The target was the HMA domain of rat copper-transporting ATPase 2, whose residues carry no prefix here: RTAVLTITGIPRDSSVQPMEDMLSQMKGVQQIDISLAEGTGAVLYDPSVVSSDELRTAVEDMGFEVS

The starting antibody Fv had heavy (H:) and light (L:) chains, each numbered sequentially: VH: EVQLVQSGAEVKKPGASVKVSCKASGYTFTNYNMHWVRQAPGQGLEWIGYIFFAGGYTTYARKFQGRVTMTADTSTSTVYMELSSLRSEDTAVYYCARGLSPFSASFAYWGQGTLVTVSS VL: DVQVTQSPSSLSASVGDRVTITCRSSQSLRRSSGRNVLSWYLHKPGKAPQLLIYEASKRASGVPDRFSGSGSGTDFTLTISSLQPEDFATYYCQQSYRYPATFGQGTKVEIK

This is the structural model for those sequences.
């Protein structure tokens, strides 16, 4: 099972590596694709392991927006 | 039960450095950021920064950039905050604090505080 | 940086009084999820701060129900419905919408 959470409004000057490392620490996160050029990211995850609300909260707590 | 236990009070002279420790127990240490907050006499609470343990990433408030270093020893579940080039206005109680969730800065758990006194 | 400002800076009250403290933010603290990232703390001399309210209105574990939070966006309120002897303390609001996290200047609640 795979679901997708979309991150938006990523500033062009953001440091991608800390964001990827923080999200990868969360169980159930499978893949992370960040595009600074588009200011967006996609987080692929297993919804039976982590809920979309948990993941949204984590992303927001890091200072990013979720669509 | 989550506990944060800090090192004891310190007296320092201007220009010196201080290193305060915070030993965590009762949870998976590396899953949560650790924050530091201080309160100078007669002043409010002031956030200093946090450490994210994977890779040792840190974020500091601008006024402390260049003077503060946060490190961790995961084998002892201990975070350290070192503040250098001390001034009298750095006299404060320093707290470590952990949020409700891994990346939250809503601080549900606090150390007991460490008084750092800077005087000539 | 995001600034938060409390009102009043101090107040005198008696046990049993209803106390209201406000916190205003220089910008909205509301996430796209609807979460308002504003916390309230109680702080007594010689003790660590105690989290009372998070996300504007959610009571932290073990906090008595006489403490309530409300508000959204830029304007937030902490209410103590019936002040108890242990509630004489300094109260801080704190935003964590954007780093650096910042605290209000505090509101000291004193015995009348």
């Amino acid at each position: 099972r795979t679901a997708v959470l979309t991150i938006t409004g990523i500033p062009r000057d953001s440091s991608v590596q800390p964001m990827e490392d923080m999200l990868s620490q969360m169980k159930g996160v499978q893949q992370i694709d960040i595009s600074l050029a588009e200011g967006t990211g996609a987080v692929l995850y297993d919804p039976s392991v982590v809920s979309s609300d948990e993941l949204r909260t984590a992303v927001e707590d890091m200072g990013f927006e979720v669509s | 039960e989550v506990q944060l236990v800090q090192s004891g009070a310190e007296v320092k002279k201007p220009g010196a450095s201080v290193k305060v420790s915070c030993k965590a127990s009762g949870y998976t240490f590396t899953n949560y950021n650790m924050h530091w907050v201080r309160q100078a006499p007669g002043q409010g609470l002031e956030w200093i920064g946090y450490i994210f343990f994977a890779g040792g990433y840190t974020t500091y408030a601008r006024k402390f950039q260049g003077r503060v270093t946060m490190t961790a020893d995961t084998s002892t579940s201990t975070v350290y905050m070192e503040l250098s080039s001390l001034r009298s206005e750095d006299t404060a109680v320093y707290y470590c604090a952990r949020g409700l969730s891994p990346f939250s800065a809503s601080f549900a758990y606090w150390g007991q505080g460490t008084l750092v006194t800077v005087s000539s | 940086d995001v600034q938060v400002t409390q009102s009043p800076s101090s107040l005198s009250a008696s046990v049993g009084d209803r106390v209201t403290i406000t916190c205003r933010s220089s910008q909205s603290l509301r996430r796209s999820s609807g979460r308002n990232v504003l916390s309230w703390y109680l702080h007594k001399p010689g003790k660590a701060p105690q989290l009372l309210i998070y996300e504007a209105s959610k009571r932290a574990s073990g906090v008595p129900d006489r403490f309530s939070g409300s508000g959204s966006g830029t304007d937030f309120t902490l209410t103590i419905s019936s002040l108890q002897p242990e509630d004489f303390a300094t109260y801080y609001c704190q935003q964590s919408y954007r780093y650096p996290a910042t605290f209000g200047q505090g509101t000291k609640v004193e015995i009348k």

Nothing was measured at the bench; all structures and effects on binding are computed predictions.

Trial 1 introduced H:F52W/L:R35Q into the starting design, the first parent. H:Phe52 lay against Asp21, Met22 and Gln25 on one target helix, while L:Arg35 formed salt bridges with Glu60 and Asp61 on another. The result was a large predicted loss, and the pair was dropped. The complex could not be modelled reliably, leaving no new contacts to interpret. The indole may have been too bulky, or glutamine a poor substitute for a positive charge beside two carboxylates, but the trial could not separate these possibilities.

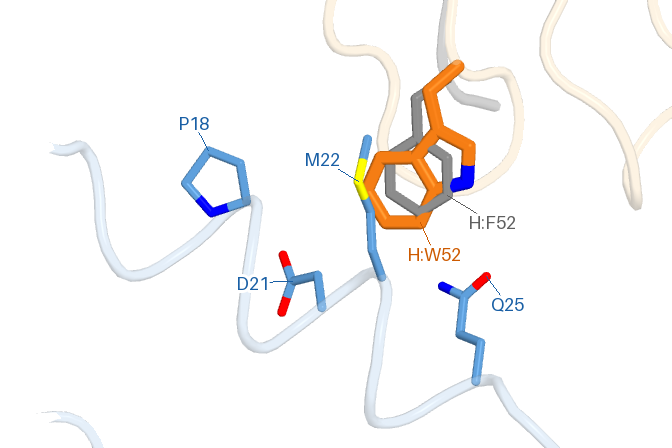
H:F52W, with the old side chain in gray, the new one in orange, and target residues Pro18, Asp21, Met22 and Gln25 in blue. Throughout, dashed lines are the polar contacts of just the one model drawn; a bond that most other predictions lack is treated as absent in the text.

Trial 2 made H:N31S in CDR-H1, where the asparagine only grazed Gln25. Predicted binding was essentially unchanged, and the parent stayed. The serine hydrogen-bonded to Gln25 through its backbone and L:Arg35 reached Thr57, but several light-chain contacts lapsed, including the salt bridge from L:Arg31 to Glu65. These small shifts may have cancelled out.

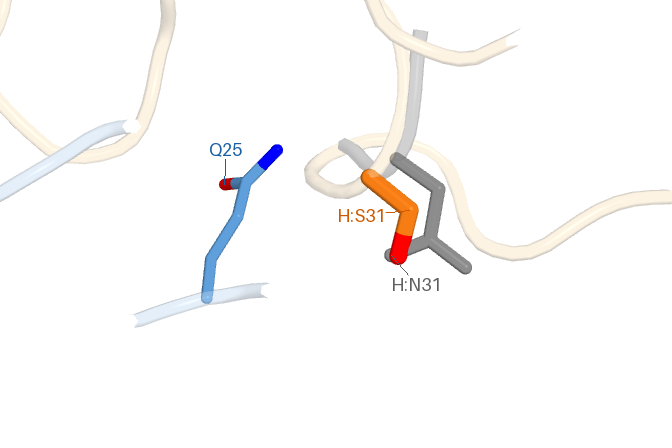
H:N31S beside the target's Gln25.

In trial 3, H:F29D/H:F52H replaced two phenylalanines. H:Phe29 had no consistent contact with the target, whereas H:Phe52 covered Asp21, Met22 and Gln25. A predicted gain made this the new parent. H:His52 rested on Met22 alone, and H:Asp29 still made no lasting contact. Nearby, H:Asn31 now hydrogen-bonded to the Met22 backbone and leaned on Gln25, while L:Arg35 met Thr57. H:Tyr50 left Met22, and Glu65 lost its bonds to L:Arg31 and L:Tyr97. A smaller, more polar ring may suit a methionine flanked by polar residues, although neither mutation could be credited alone.

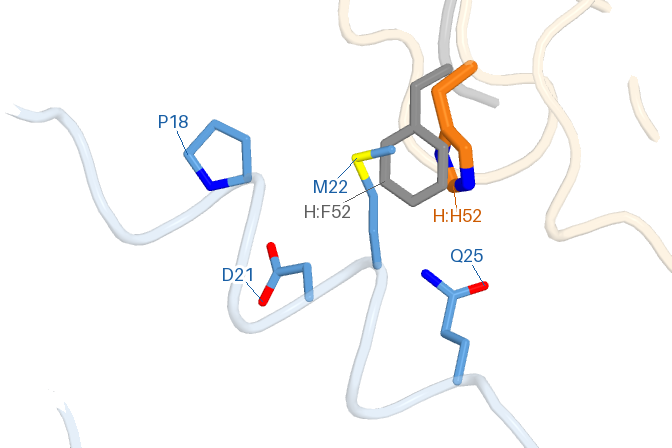
H:F52H with the target's Pro18, Asp21, Met22 and Gln25.

Trial 4 exchanged that histidine, seated on Met22, for aspartate with H:H52D. This brought a large predicted loss. The aspartate still touched Met22, but H:Asn31 lost its hold on both Met22 and Gln25, and added packing elsewhere did not compensate. A carboxylate was probably costly to bury against methionine, especially with the target's Asp21 close by.

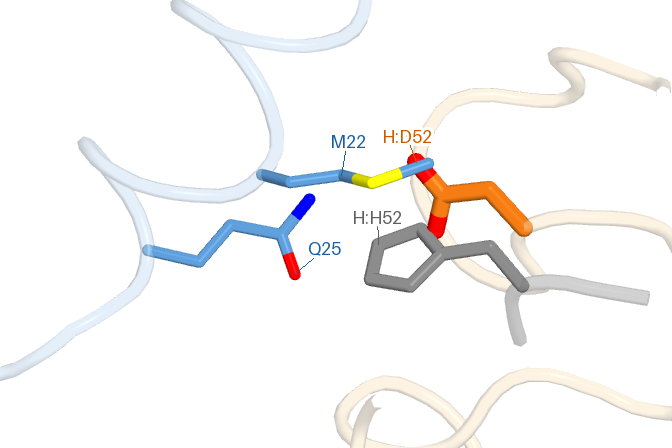
H:H52D next to the target's Met22 and Gln25.

Trial 5, H:A54L, enlarged a CDR-H2 alanine that scarcely reached Gln25. The prediction hardly moved, so alanine was retained. Leucine did pack against Gln25, with no other change in contacts, but a hydrophobic group laid on a flexible, polar side chain presumably had little to offer.

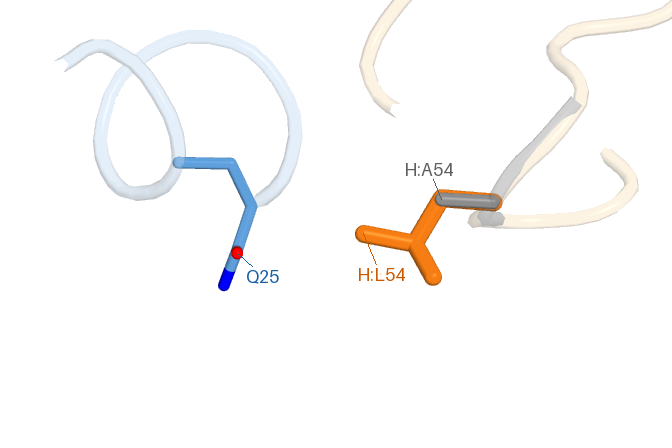
H:A54L alongside the target's Gln25.

Trial 6 combined H:S104H/L:R31F. H:Ser104 in CDR-H3 just brushed Asp61, and L:Arg31 in CDR-L1 lay along Glu60, hydrogen-bonding to its backbone. Together they gave a predicted loss and were set aside. The histidine pressed on Asp61 and the phenylalanine spread over Glu60, Gly63 and Glu65, but L:Ser33 lost its backbone hydrogen bond to Glu60 and L:Arg35 came off Thr57. Added bulk at either position could have disturbed the polar network around this acidic patch.

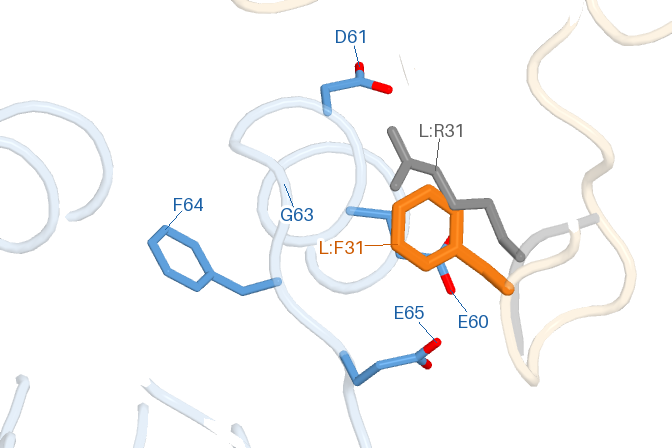
L:R31F with the target's Glu60, Asp61, Gly63, Phe64 and Glu65.

Trial 7, H:H52Y/L:S32N, altered the histidine on Met22 and a serine that was then only skimming Glu60, Glu65 and Val66. Neither a gain nor a loss was predicted, and the parent stood. Tyrosine kept the Met22 contact and hydrogen-bonded to Gln25. The asparagine packed against Glu65 and bonded to it through its own backbone, while L:Arg31 recovered its salt bridge there. Unless the mutations offset each other, H:52 seemed to accept another ring bearing a polar group.

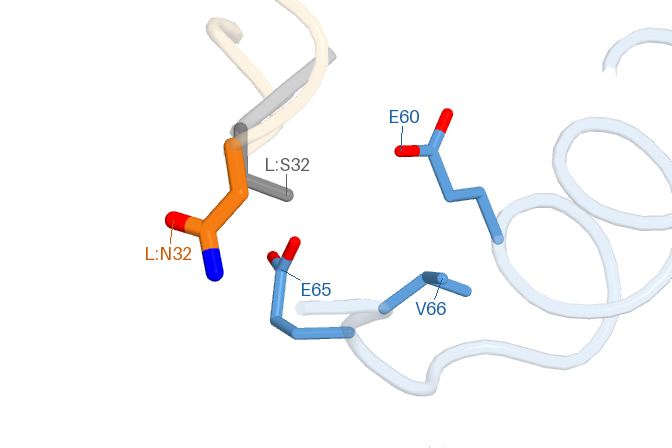
L:S32N near the target's Glu60, Glu65 and Val66.

In trial 8, H:N31V removed the asparagine that bonded to the Met22 backbone and leaned on Gln25. The variant came out level with the parent in predicted binding and was not kept. Valine sat against Gln25 and Met26, and H:Ala54 also met Gln25. New packing apparently made up for the missing hydrogen bond.

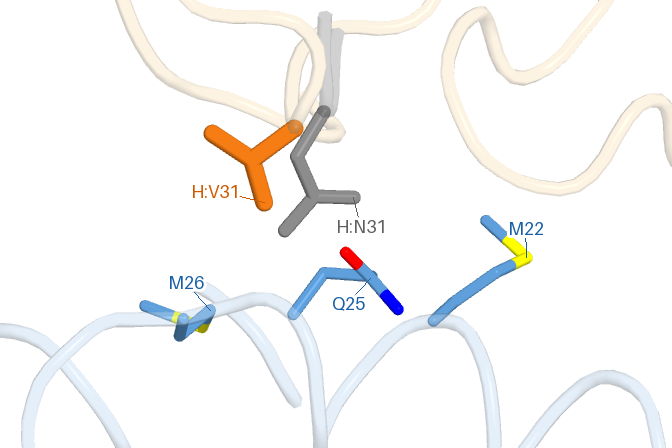
H:N31V with the target's Met22, Gln25 and Met26.

Trial 9 tested H:N33F at a CDR-H1 asparagine in only marginal contact with Met22. There was a slight predicted gain, and the mutation was carried forward. The phenyl ring settled on Met22, H:Phe103 regained contact with Asp61, and L:Tyr97 again hydrogen-bonded to Glu65. Methionine's polarizable thioether pairs well with aromatic rings, which plausibly made phenylalanine a better neighbour than a small amide.

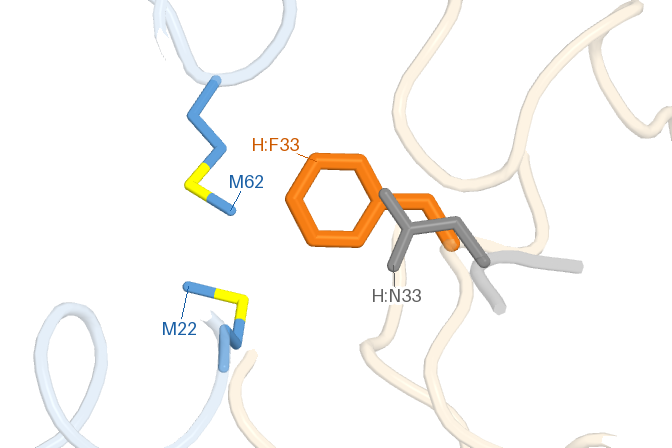
H:N33F beside the target's Met22 and Met62.

Trial 10 applied L:R31F alone to this new parent, replacing the arginine that lay on Glu60 and bonded to its backbone. It yielded a slight predicted gain and became the parent in turn. The ring rested on Glu60 and Glu65, L:Ser32 made two hydrogen bonds to Glu65, and L:Ser33 reached Arg56. Phenylalanine may have covered the glutamates' aliphatic stems while positioning the loop for its neighbours to bond. In hindsight, H:S104H was the likelier source of trouble in trial 6, though the parents differed.

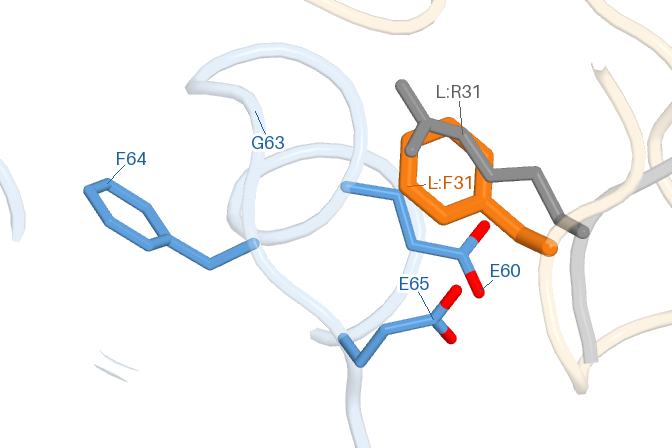
L:R31F with the target's Glu60, Gly63, Phe64 and Glu65.

Trial 11 was H:N31I/L:F31K. The asparagine had engaged Gln25 and the Met22 backbone, and the phenylalanine Glu60 and Glu65. A predicted loss followed, leaving the parent in place. Isoleucine kept only the Gln25 contact. Lysine packed on Glu60, formed a salt bridge with Glu65 and bonded to the backbones of Glu60 and Phe64, but hydrogen bonds from L:Ser32 to Glu65 and from L:Arg98 to Gly63 disappeared. Lysine's bonds may not have repaid its desolvation and the contacts displaced, although isoleucine could also have been responsible.

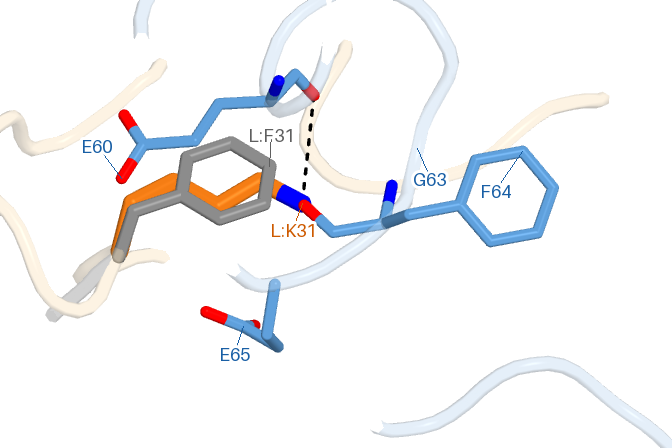
L:F31K among the target's Glu60, Gly63, Phe64 and Glu65.

Trial 12, H:H52L, put an aliphatic side chain where histidine met Met22. The mutation was rejected with a predicted loss. Leucine still contacted Met22, but H:Tyr57 let go of Asp21 entirely, and H:Asn31 traded its hydrogen bond with the Met22 backbone for one with Gln25. Taken with the aspartate result, this suggested that touching Met22 was not enough, and that a flat ring helped arrange the surrounding residues.

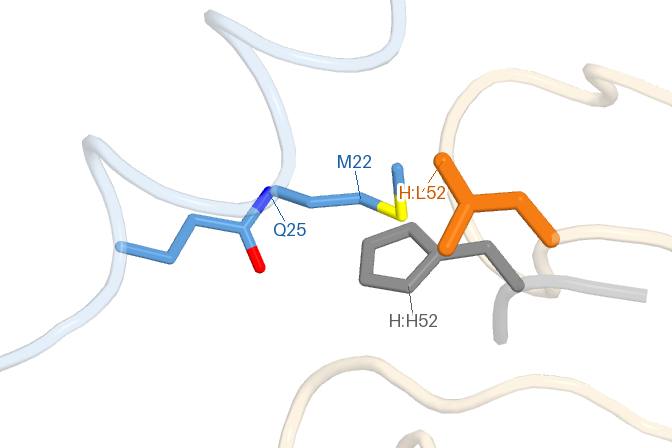
H:H52L next to the target's Met22 and Gln25.

Trial 13 moved to CDR-L3 with L:Y97W, at a tyrosine hydrogen-bonded to Glu65. Predicted binding stayed about the same, and tyrosine remained. Tryptophan made only glancing contact with Gly63 and Glu65, while L:Tyr99 bonded to the Asp61 backbone and H:Phe33 reached Met62. Either the original bond was worth little or these additions balanced it.

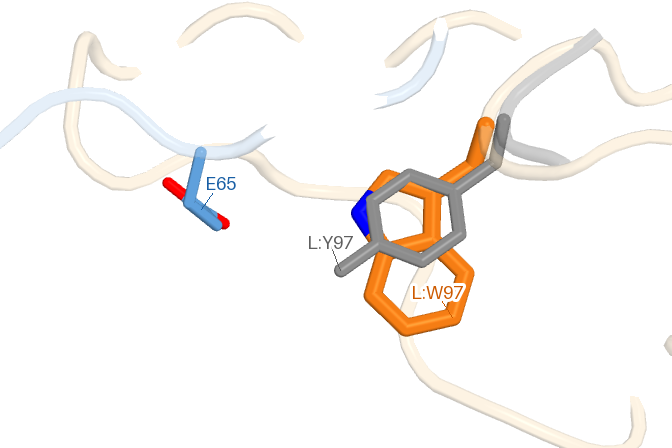
L:Y97W beside the target's Glu65.

In trial 14, H:Y57F took the hydroxyl from a CDR-H2 tyrosine that lay on Pro18 and Asp21 and hydrogen-bonded to the latter. No appreciable change was predicted, so the parent was retained. Phenylalanine stayed on Pro18 and contacted Met22 in place of Asp21. The hydrogen bond seemed dispensable when a ring could find nonpolar packing instead.

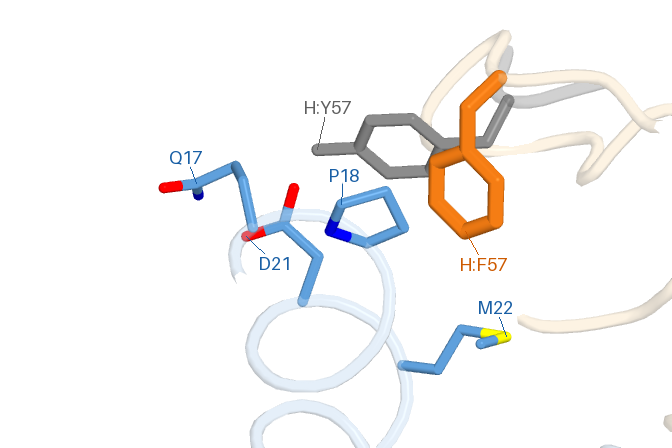
H:Y57F with the target's Gln17, Pro18, Asp21 and Met22.

Trial 15, H:Y57M, replaced the same tyrosine on Pro18 and Asp21 with a flexible chain. The outcome was a predicted loss. Methionine lay against Gln17 and Pro18, and although H:Phe33 broadened its contacts, H:Asn31 slipped off Gln25, H:Phe103 left Asp61 and L:Ser32 lost a bond to Glu65. Since phenylalanine had been tolerated, the rigid aromatic face was probably what mattered here.

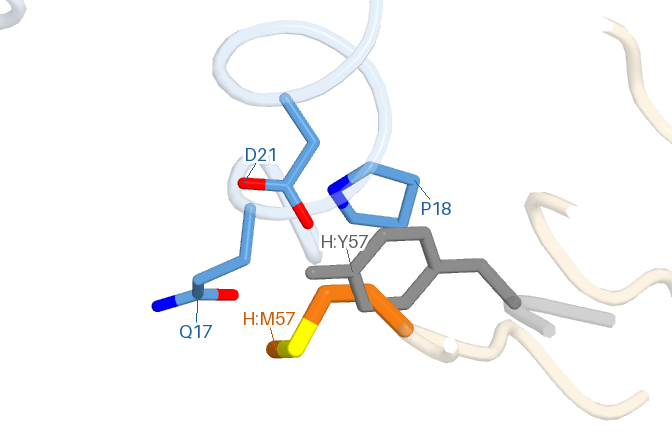
H:Y57M near the target's Gln17, Pro18 and Asp21.

Trial 16 made L:R98F at a CDR-L3 arginine that hydrogen-bonded to the Gly63 backbone. It was roughly neutral in the prediction and was not adopted. Phenylalanine found no stable partner, and contacts elsewhere with Arg56, Asp61 and Val66 faded. The contacts did not explain why this cost so little.

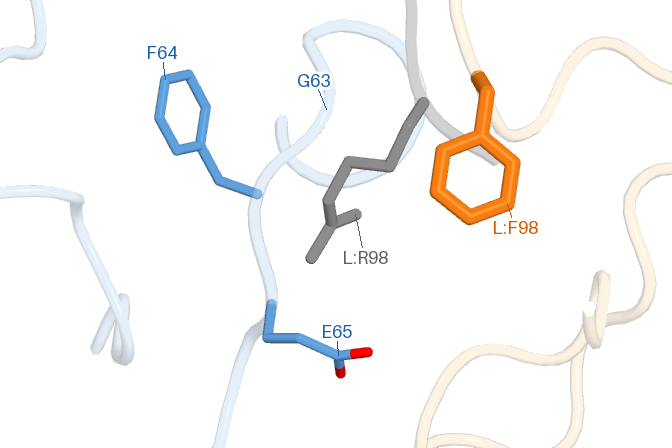
L:R98F with the target's Gly63, Phe64 and Glu65.

Trial 17, H:N31D/L:F31T, changed the asparagine engaging Met22 and Gln25 together with the ring covering Glu60 and Glu65. The pair produced a large predicted loss. Aspartate touched Gln25 and bonded to the Met26 backbone, while threonine packed against and bonded to Glu60 without reaching Glu65. H:Tyr57 came away from Asp21, and H:Phe103 shifted from Met22 to Met26. An extra negative charge facing an acidic target, removal of the ring, or both may have unsettled the interface.

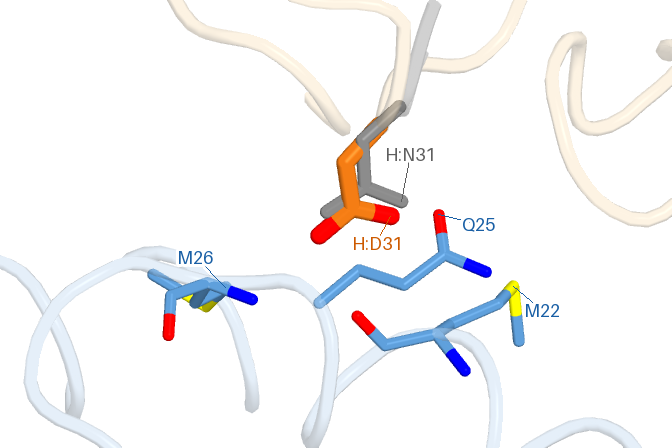
H:N31D beside the target's Met22, Gln25 and Met26.

The best design overall was the parent established in trial 10, carrying H:F29D/H:N33F/H:F52H/L:R31F, with a confidently modelled interface and a large predicted gain over the start: VH: EVQLVQSGAEVKKPGASVKVSCKASGYTDTNYFMHWVRQAPGQGLEWIGYIHFAGGYTTYARKFQGRVTMTADTSTSTVYMELSSLRSEDTAVYYCARGLSPFSASFAYWGQGTLVTVSS VL: DVQVTQSPSSLSASVGDRVTITCRSSQSLRFSSGRNVLSWYLHKPGKAPQLLIYEASKRASGVPDRFSGSGSGTDFTLTISSLQPEDFATYYCQQSYRYPATFGQGTKVEIK

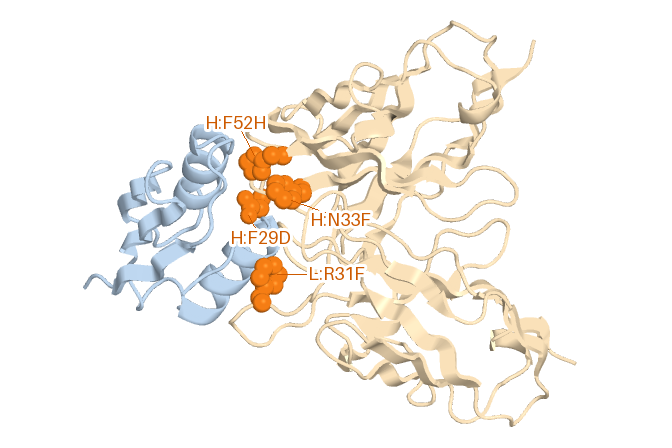
The whole final complex, with the target in pale blue, the binder in pale orange and side chains that differ from the start as orange spheres.

The predictions favored a binder that surrounded Met22 with rings: H:Phe33, H:His52 and the never-mutated H:Phe103, which also reached Ala58, Asp61 and Met62 on the other helix. At H:52 they preferred a ring with some polarity, histidine or perhaps tyrosine, over leucine and especially aspartate. Over Pro18, H:57 called for an aromatic side chain, with the hydroxyl optional and methionine a poor replacement. Extra packing around Gln25, from H:31 or H:54, brought no predicted benefit.

On the acidic side, the favored arrangement paired L:Arg35 with Glu60 and Asp61 and used H:Ser101, L:Ser32 and L:Ser33 to hydrogen-bond to the carboxylates. L:Arg35 looked worth preserving, though it was never tested alone. Not every acid needed an opposing charge, since phenylalanine at L:31 was slightly preferred to arginine. Tryptophan at H:52, glutamine at L:35, histidine at H:104, isoleucine or aspartate at H:31, and lysine or threonine at L:31 all warranted caution, although each appeared only within a pair predicted to lose. Overall, the predictions favored well-seated rings that left the neighbouring polar network intact.